A phenylalanine on a loop of the target, a CHAP domain-containing protein from Lacihabitans soyangensis, offers its aromatic ring to a helical minibinder. All structures and effects described here come from a prediction model, and real binding may differ.

Target sequence: MLSDSRVAVIEVAKKDVGLIEGKSNTGFTQKYAQRWNEAHPKGKLALNSAYCGLAVWYWYRGAGLDPNISFSPRALNWKTNCVKPVSFFGLTIKDIEGIPMASAVVYKNSWGNHVGLFEKAIMADIYTYEGNTSSARSVTKYPSRKEGVFYLKTSVNNKDLKPIYYCDCIKQSKAI

Starting binder: SEMEELKKLIEELKKLIEEAKKKGIKDMKKMKELNKKIFKAAEKLGKEANEAALEFFDLDDEVDELEKQ

Predicted starting complex, target first:
């Protein structure tokens, strides 16, 4: 039951992998705010809003799930509405490999926070679907650095974009 | 103990944040220095400090918000 929903969210996210800002997909970044605005007619966001958090929400909604989050374009709201966050500090490799599929992973970077959708871990490397980020961590290599939506590999020890906690949003979601 | 020192640093950070909210005087340099100390202390303690780390992550977000004002 929960695993079927987890796979459904991941399958929605997979469809967006490879969308690149400033290319033939001009305007694709607006779709995340557009979907949010359709669900929240009394508080519409600018169509060019930062979208890492909106993308994760969009993928949940595409799977027919409301993650029960008072959600905004900033990663900040994934912290505020998470029922049972788990810190990455001190997690063993088995703990990391046990992170539930479709969890939201929040990172700390030099400018604030970033969020992505967790698929799996192999040793200390986590594999995620993320929007509003560069291709630098992409599993598929790009000839030059791109910005967009990618499937990424990140070390839990990455100093420039450090995973700090995760939230199993499936467990707090409702079917729509 | 190391846990007691972590909690003391977190309380110091809370006081600075409250001062900034009440008086509008933001010592961003000191708050950022405390953030670094707390991050390192919590990371070193690992799972023992899980709840303190989660509390700190919320305070770190508040510092980021104050910096934007």
């Amino acid at each position: 039951m929960l695993s079927d929903s987890r796979v459904a969210v991941i399958e929605v996210a997979k469809k967006d992998v490879g969308l690149i800002e400033g290319k033939s997909n001009t305007g694709f970044t607006q779709k995340y705010a557009q979907r949010w605005n359709e669900a929240h007619p009394k508080g519409k966001l600018a169509l060019n809003s930062a979208y890492c958090g909106l993308a994760v929400w969009y993928w949940y909604r595409g799977a027919g799930l409301d993650p029960n989050i008072s959600f905004s374009p900033r990663a900040l709201n994934w912290k505020t509405n998470c029922v049972k966050p788990v810190s990455f500090f001190g997690l063993t490799i088995k703990d990391i490999e046990g992170i539930p599929m479709a969890s939201a992973v929040v990172y700390k970077n030099s400018w604030g926070n970033h969020v992505g959708l967790f698929e799996k871990a192999i040793m200390a490397d986590i594999y995620t679907y993320e929007g509003n980020t560069s291709s630098a961590r992409s599993v598929t290599k790009y000839p030059s650095r791109k910005e967009g939506v990618f499937y990424l590999k990140t070390s839990v020890n990455n100093k420039d974009l450090k995973p700090i906690y995760y939230c199993d949003c499936i467990k707090q979601s409702k079917a729509i | 103990s190391e846990m007691e020192e972590l909690k003391k640093l977190i309380e110091e950070l809370k006081k600075l944040i409250e001062e900034a909210k009440k008086k509008g005087i933001k010592d961003m340099k000191k708050m950022k220095e405390l953030n670094k100390k707390i991050f390192k202390a919590a990371e070193k303690l690992g799972k023992e400090a899980n709840e303190a780390a989660l509390e700190f992550f919320d305070l770190d977000d508040e510092v980021d918000e104050l910096e934007k004002q």

That phenylalanine is the target's F89, and the binder's second and third helices lie against it. Every mutation below is in the binder, and each design is built on and compared with the current lead, at first the starting binder.

Binder E43, in helix 2, touches target F89 and forms a salt bridge with K162. Binder K47, in helix 3, lies against target G90 and L91 and pairs with D95. Is E43N+K47P beneficial, detrimental or neutral? Strongly detrimental, by prediction. The model cannot place the binder reliably. Losing both charges and putting proline in a helix could each contribute.

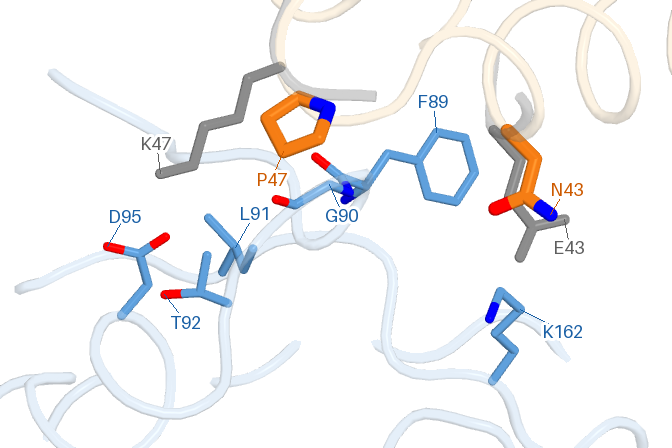
E43N+K47P on the earlier pose near target F89, D95 and K162, with old side chains gray, new ones orange and target residues blue. Each close-up shows one of several predicted models, with close polar atoms joined by dashes; the text follows the consensus of the predictions, so the two can differ.

Binder E65, in helix 3, forms a salt bridge with target R74. Does E65M reduce affinity? No, predicted affinity rises, and this design becomes the current lead. Methionine rests against R74, perhaps gaining more from the arginine's hydrocarbon stem than an exposed charge pair provides.

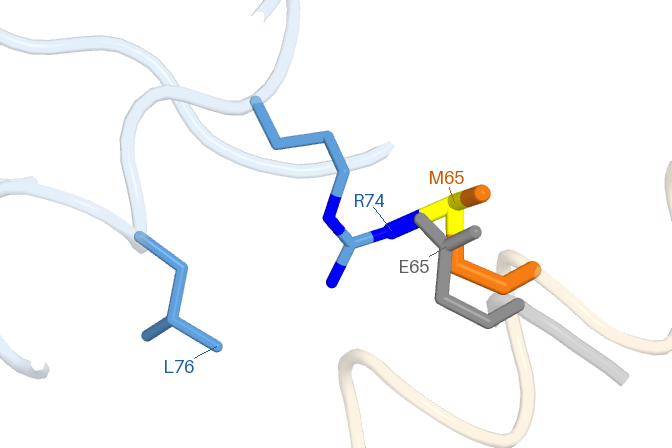
E65M beside target R74 and L76.

Would E43T, at the glutamate touching target F89 and K162, strengthen the grip? No, the modelled grip is far weaker, and no dependable bound arrangement emerges. Threonine is short, uncharged and poor at forming helices, so it probably cannot replace glutamate here.

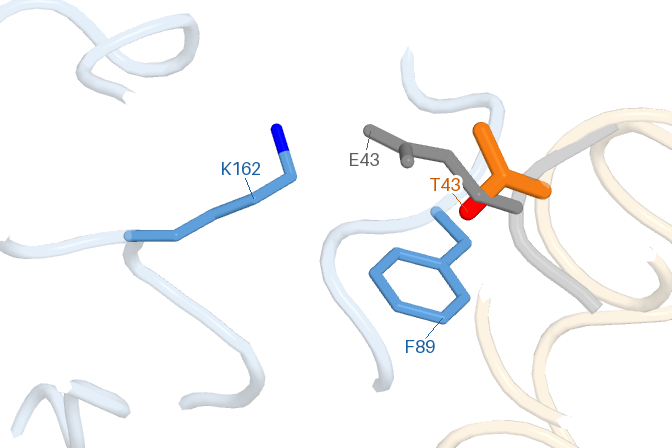
E43T on the earlier pose, with target F89 and K162.

Binder N35, in helix 2, makes no lasting target contact, while N50, in helix 3, hydrogen-bonds to the backbone of target S87. Which label fits N35S+N50Q: beneficial, detrimental or neutral? The prediction is beneficial, and both mutations join the current lead. Q50 keeps the bond and also presses against S87, while S35 stays off the interface and binder K32 comes near the like-charged target K108. Glutamine's extra reach may help, but neither mutation is tested alone.

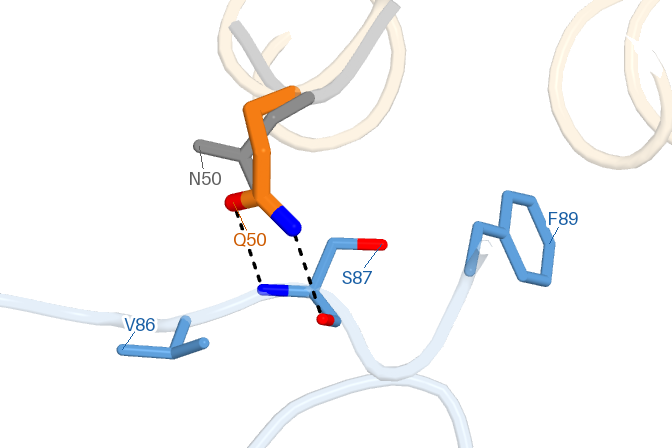
N50Q with target V86, S87 and F89.

In helix 3, binder L54 touches target K79, P85 and S87, and binder K68 hydrogen-bonds to the backbone of target W111. Does L54V+K68Y lower affinity? No, computed affinity seems steady, and the current lead stays. V54 reaches only P85, and Y68 leans on target R74 instead. Binder F57 gains contact with S87, while binder D61 leaves target L76. Gains and losses may cancel.

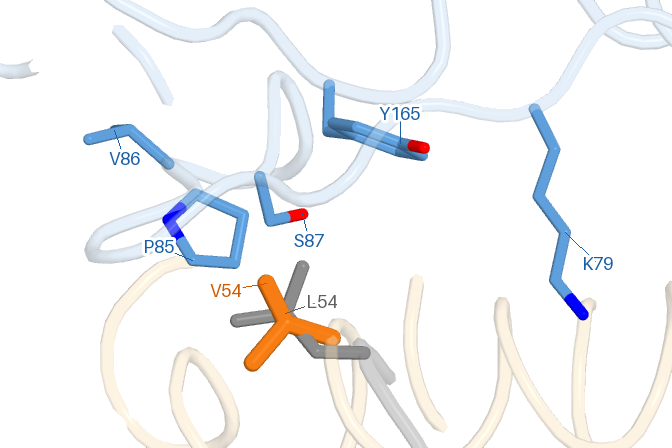
L54V with target K79, P85, S87 and Y165.

Binder D64, in helix 3, forms a salt bridge with target K108. Would D64K tighten the hold? No, it is expected to loosen it. K64 hydrogen-bonds to the backbone of target N109 but sets a positive charge beside K108, a likely penalty. Binder F39 also shifts from target I164 to K108.

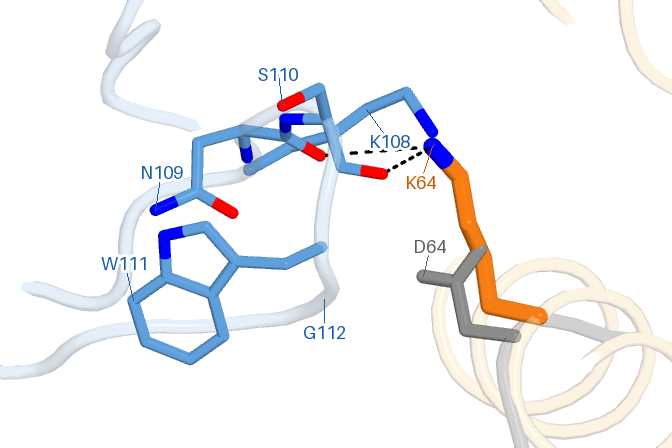
D64K with target K108, N109 and W111.

Binder G46, in the loop between helices 2 and 3, only grazes target F89 and G90. Is G46N helpful, harmful or neutral? Very harmful in the model, which finds no convincing placement. A side chain may crowd the target's loop or disturb the binder's turn.

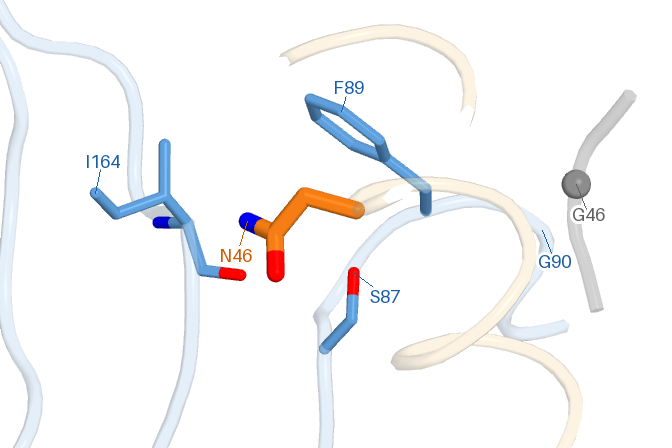
G46N on the earlier pose, with target F89 and G90.

Binder F57, in helix 3, nestles against target F89, I164 and Y165, and K68 bonds to the backbone of target W111. Does F57M+K68P reduce affinity? Yes, predicted affinity falls steeply, and the binding position becomes uncertain. Either the missing ring or the proline could be responsible.

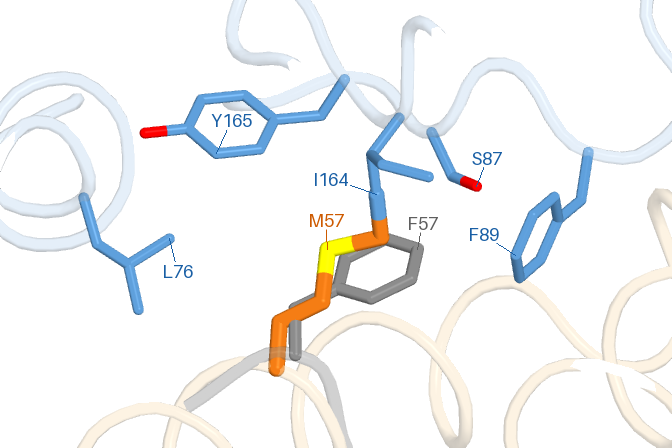
F57M with target F89, I164 and Y165.

Binder A53, in helix 3, sits against target F89. Would A53V strengthen the grip? No, binding is predicted to be much weaker, with no trustworthy complex. Valine's branched side chain probably needs more room than the ring leaves.

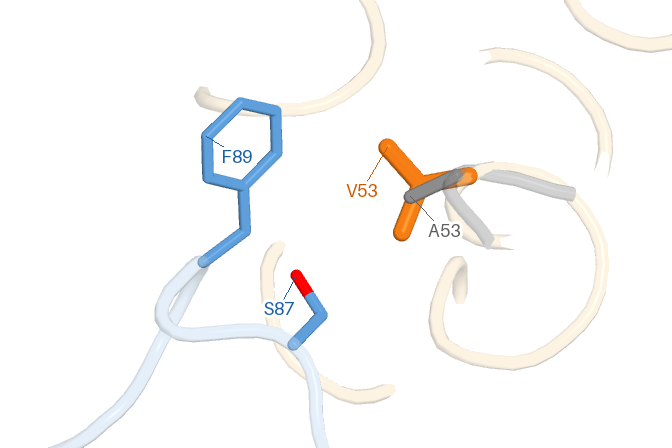
A53V with target S87 and F89.

Returning to binder D64 and its salt bridge with target K108, is D64E beneficial, detrimental or neutral? Detrimental, the model suggests. The bridge survives, and binder K32 moves away from K108, so the contacts do not explain the decline. With both replacements faring worse, aspartate's short reach may matter alongside its charge.

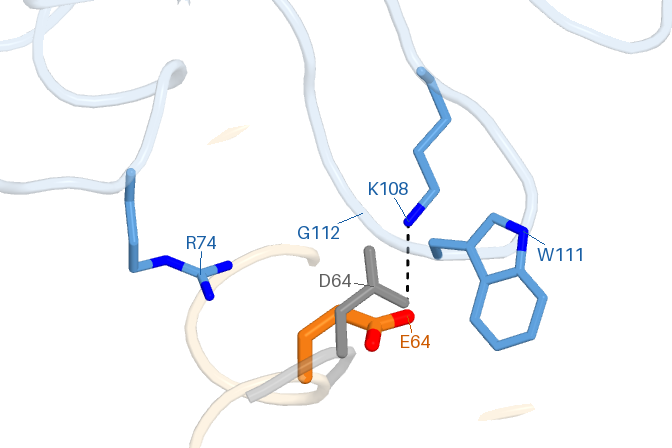
D64E with target R74, K108 and W111.

Binder K47 touches target G90 and L91 and pairs with D95. Does K47P alone cost affinity? Yes, computed affinity decreases. Proline retains only the G90 contact, so the lost salt bridge and L91 packing are plausible causes. The drop is smaller than with E43N included, though the current lead has since changed.

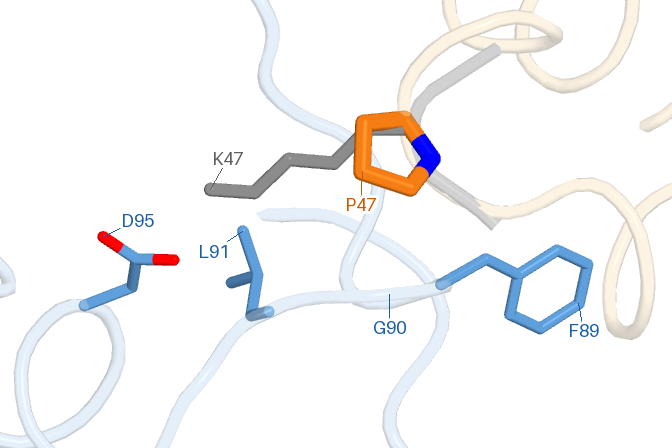
K47P with target G90, L91 and D95.

Binder I17, in helix 1, has no consistent contact with the target. Would I17V improve the grip? Yes, it strengthens predicted binding, and the design becomes the current lead. V17 also stays clear of the target, and binder D58 stops packing against target K79. The contacts offer no explanation, though the helices may settle differently.

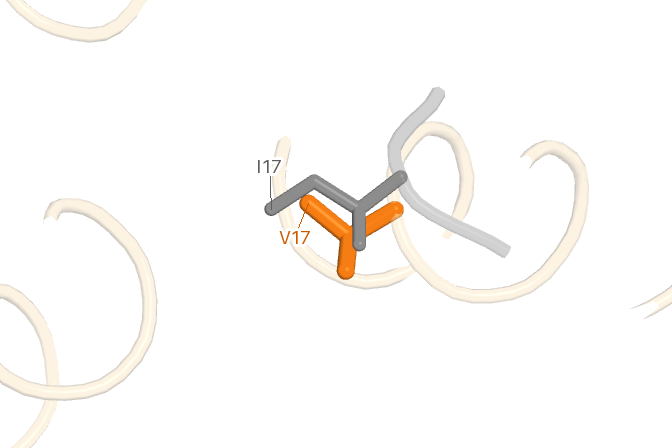
I17V, with no target residue close enough to draw.

Consider again binder E43, which meets target F89 and K162. Is E43I beneficial, detrimental or neutral? It is computed to be strongly detrimental. Isoleucine still touches F89, and binder L54 gains contact with target Y165, but the salt bridge is gone. Every replacement tried here lacks the negative charge, suggesting that pairing with K162 matters.

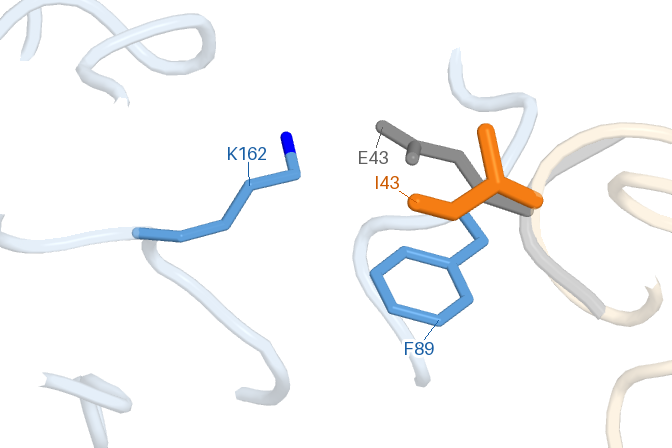
E43I with target F89 and K162.

Binder F57 now contacts target S87, F89, I164 and Y165. Does F57M by itself reduce affinity? Yes, expected affinity drops sharply, and the model settles on no reliable placement. The mutation is thus damaging without K68P, probably because a flexible methionine cannot fill this hydrophobic patch as a broad ring does.

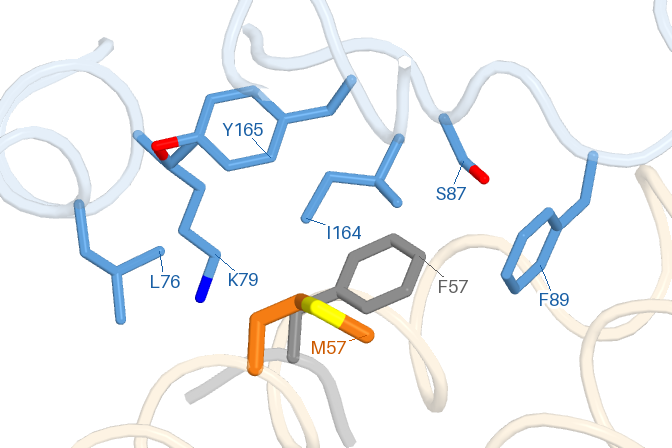
F57M with target S87, F89, I164 and Y165.

Binder E43 and K47 still pair with target K162 and D95, respectively. Would E43N+K47P strengthen the grip of the current lead? No, the modelled grip is again far weaker, with no credible bound position. The mutations gathered elsewhere apparently cannot compensate.

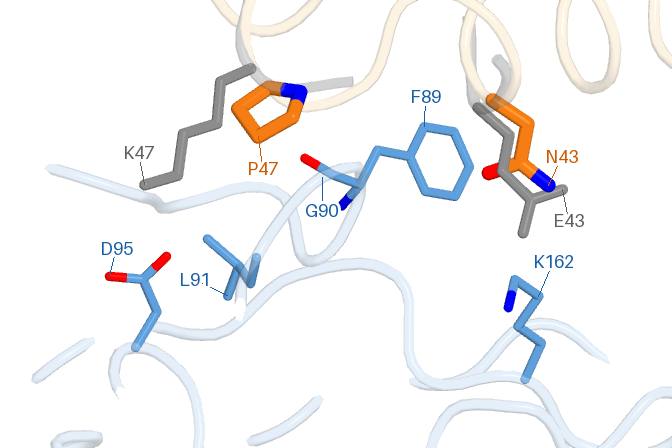
E43N+K47P on the earlier pose, with target F89, D95 and K162.

Binder L54 touches target K79, P85 and S87, with a backbone hydrogen bond to K79. Is L54Q helpful, harmful or neutral? Very harmful, by prediction. Q54 keeps that bond but trades its packing partners for target Y165. Binder F39 gains contact with target K108, while binder Q50 and K68 lose their bonds to the target backbone. Since valine is tolerated alongside K68Y, this spot seems to prefer a nonpolar side chain.

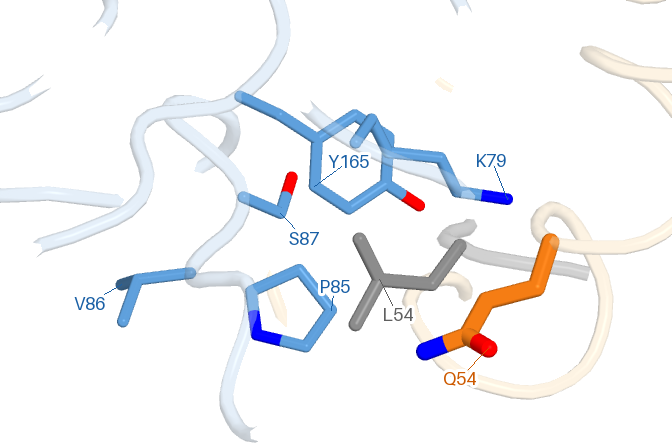
L54Q with target K79, P85, S87 and Y165.

The best design carries I17V+N35S+N50Q+E65M and is predicted to bind far better than the starting binder, with a confidently modelled interface.

Final binder: SEMEELKKLIEELKKLVEEAKKKGIKDMKKMKELSKKIFKAAEKLGKEAQEAALEFFDLDDEVDMLEKQ

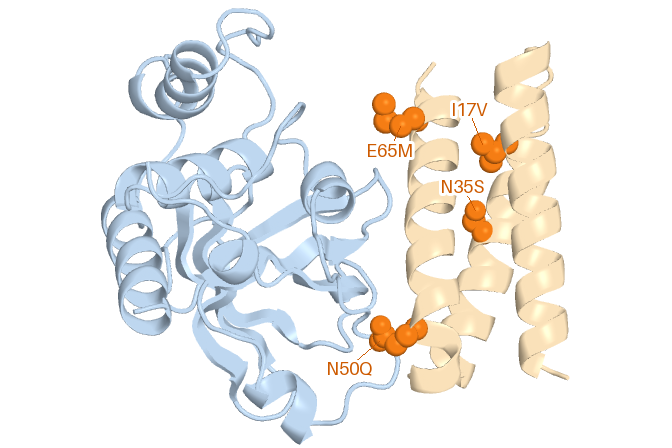
The final complex, with the target pale blue, the binder pale orange and side chains that differ from the start as orange spheres.

The predictions favor a close, hydrophobic fit around target F89, I164 and Y165. On the binder, that means an aromatic ring at 57, supported by F39 and A42, with small residues at G46 and A53 and a nonpolar one at 54 facing target P85. Around this center, they favor binder E43 for target K162, K47 for D95, and D64 for K108. Methionine at 65 suits target R74, and glutamine at 50, tested only with N35S, fits against target S87.

The changes to avoid, according to the model, are extra bulk at 46 or 53, glutamine at 54, losing the ring at 57, removing the charge at 43 or 47, and lengthening or reversing the charge of the side chain at 64.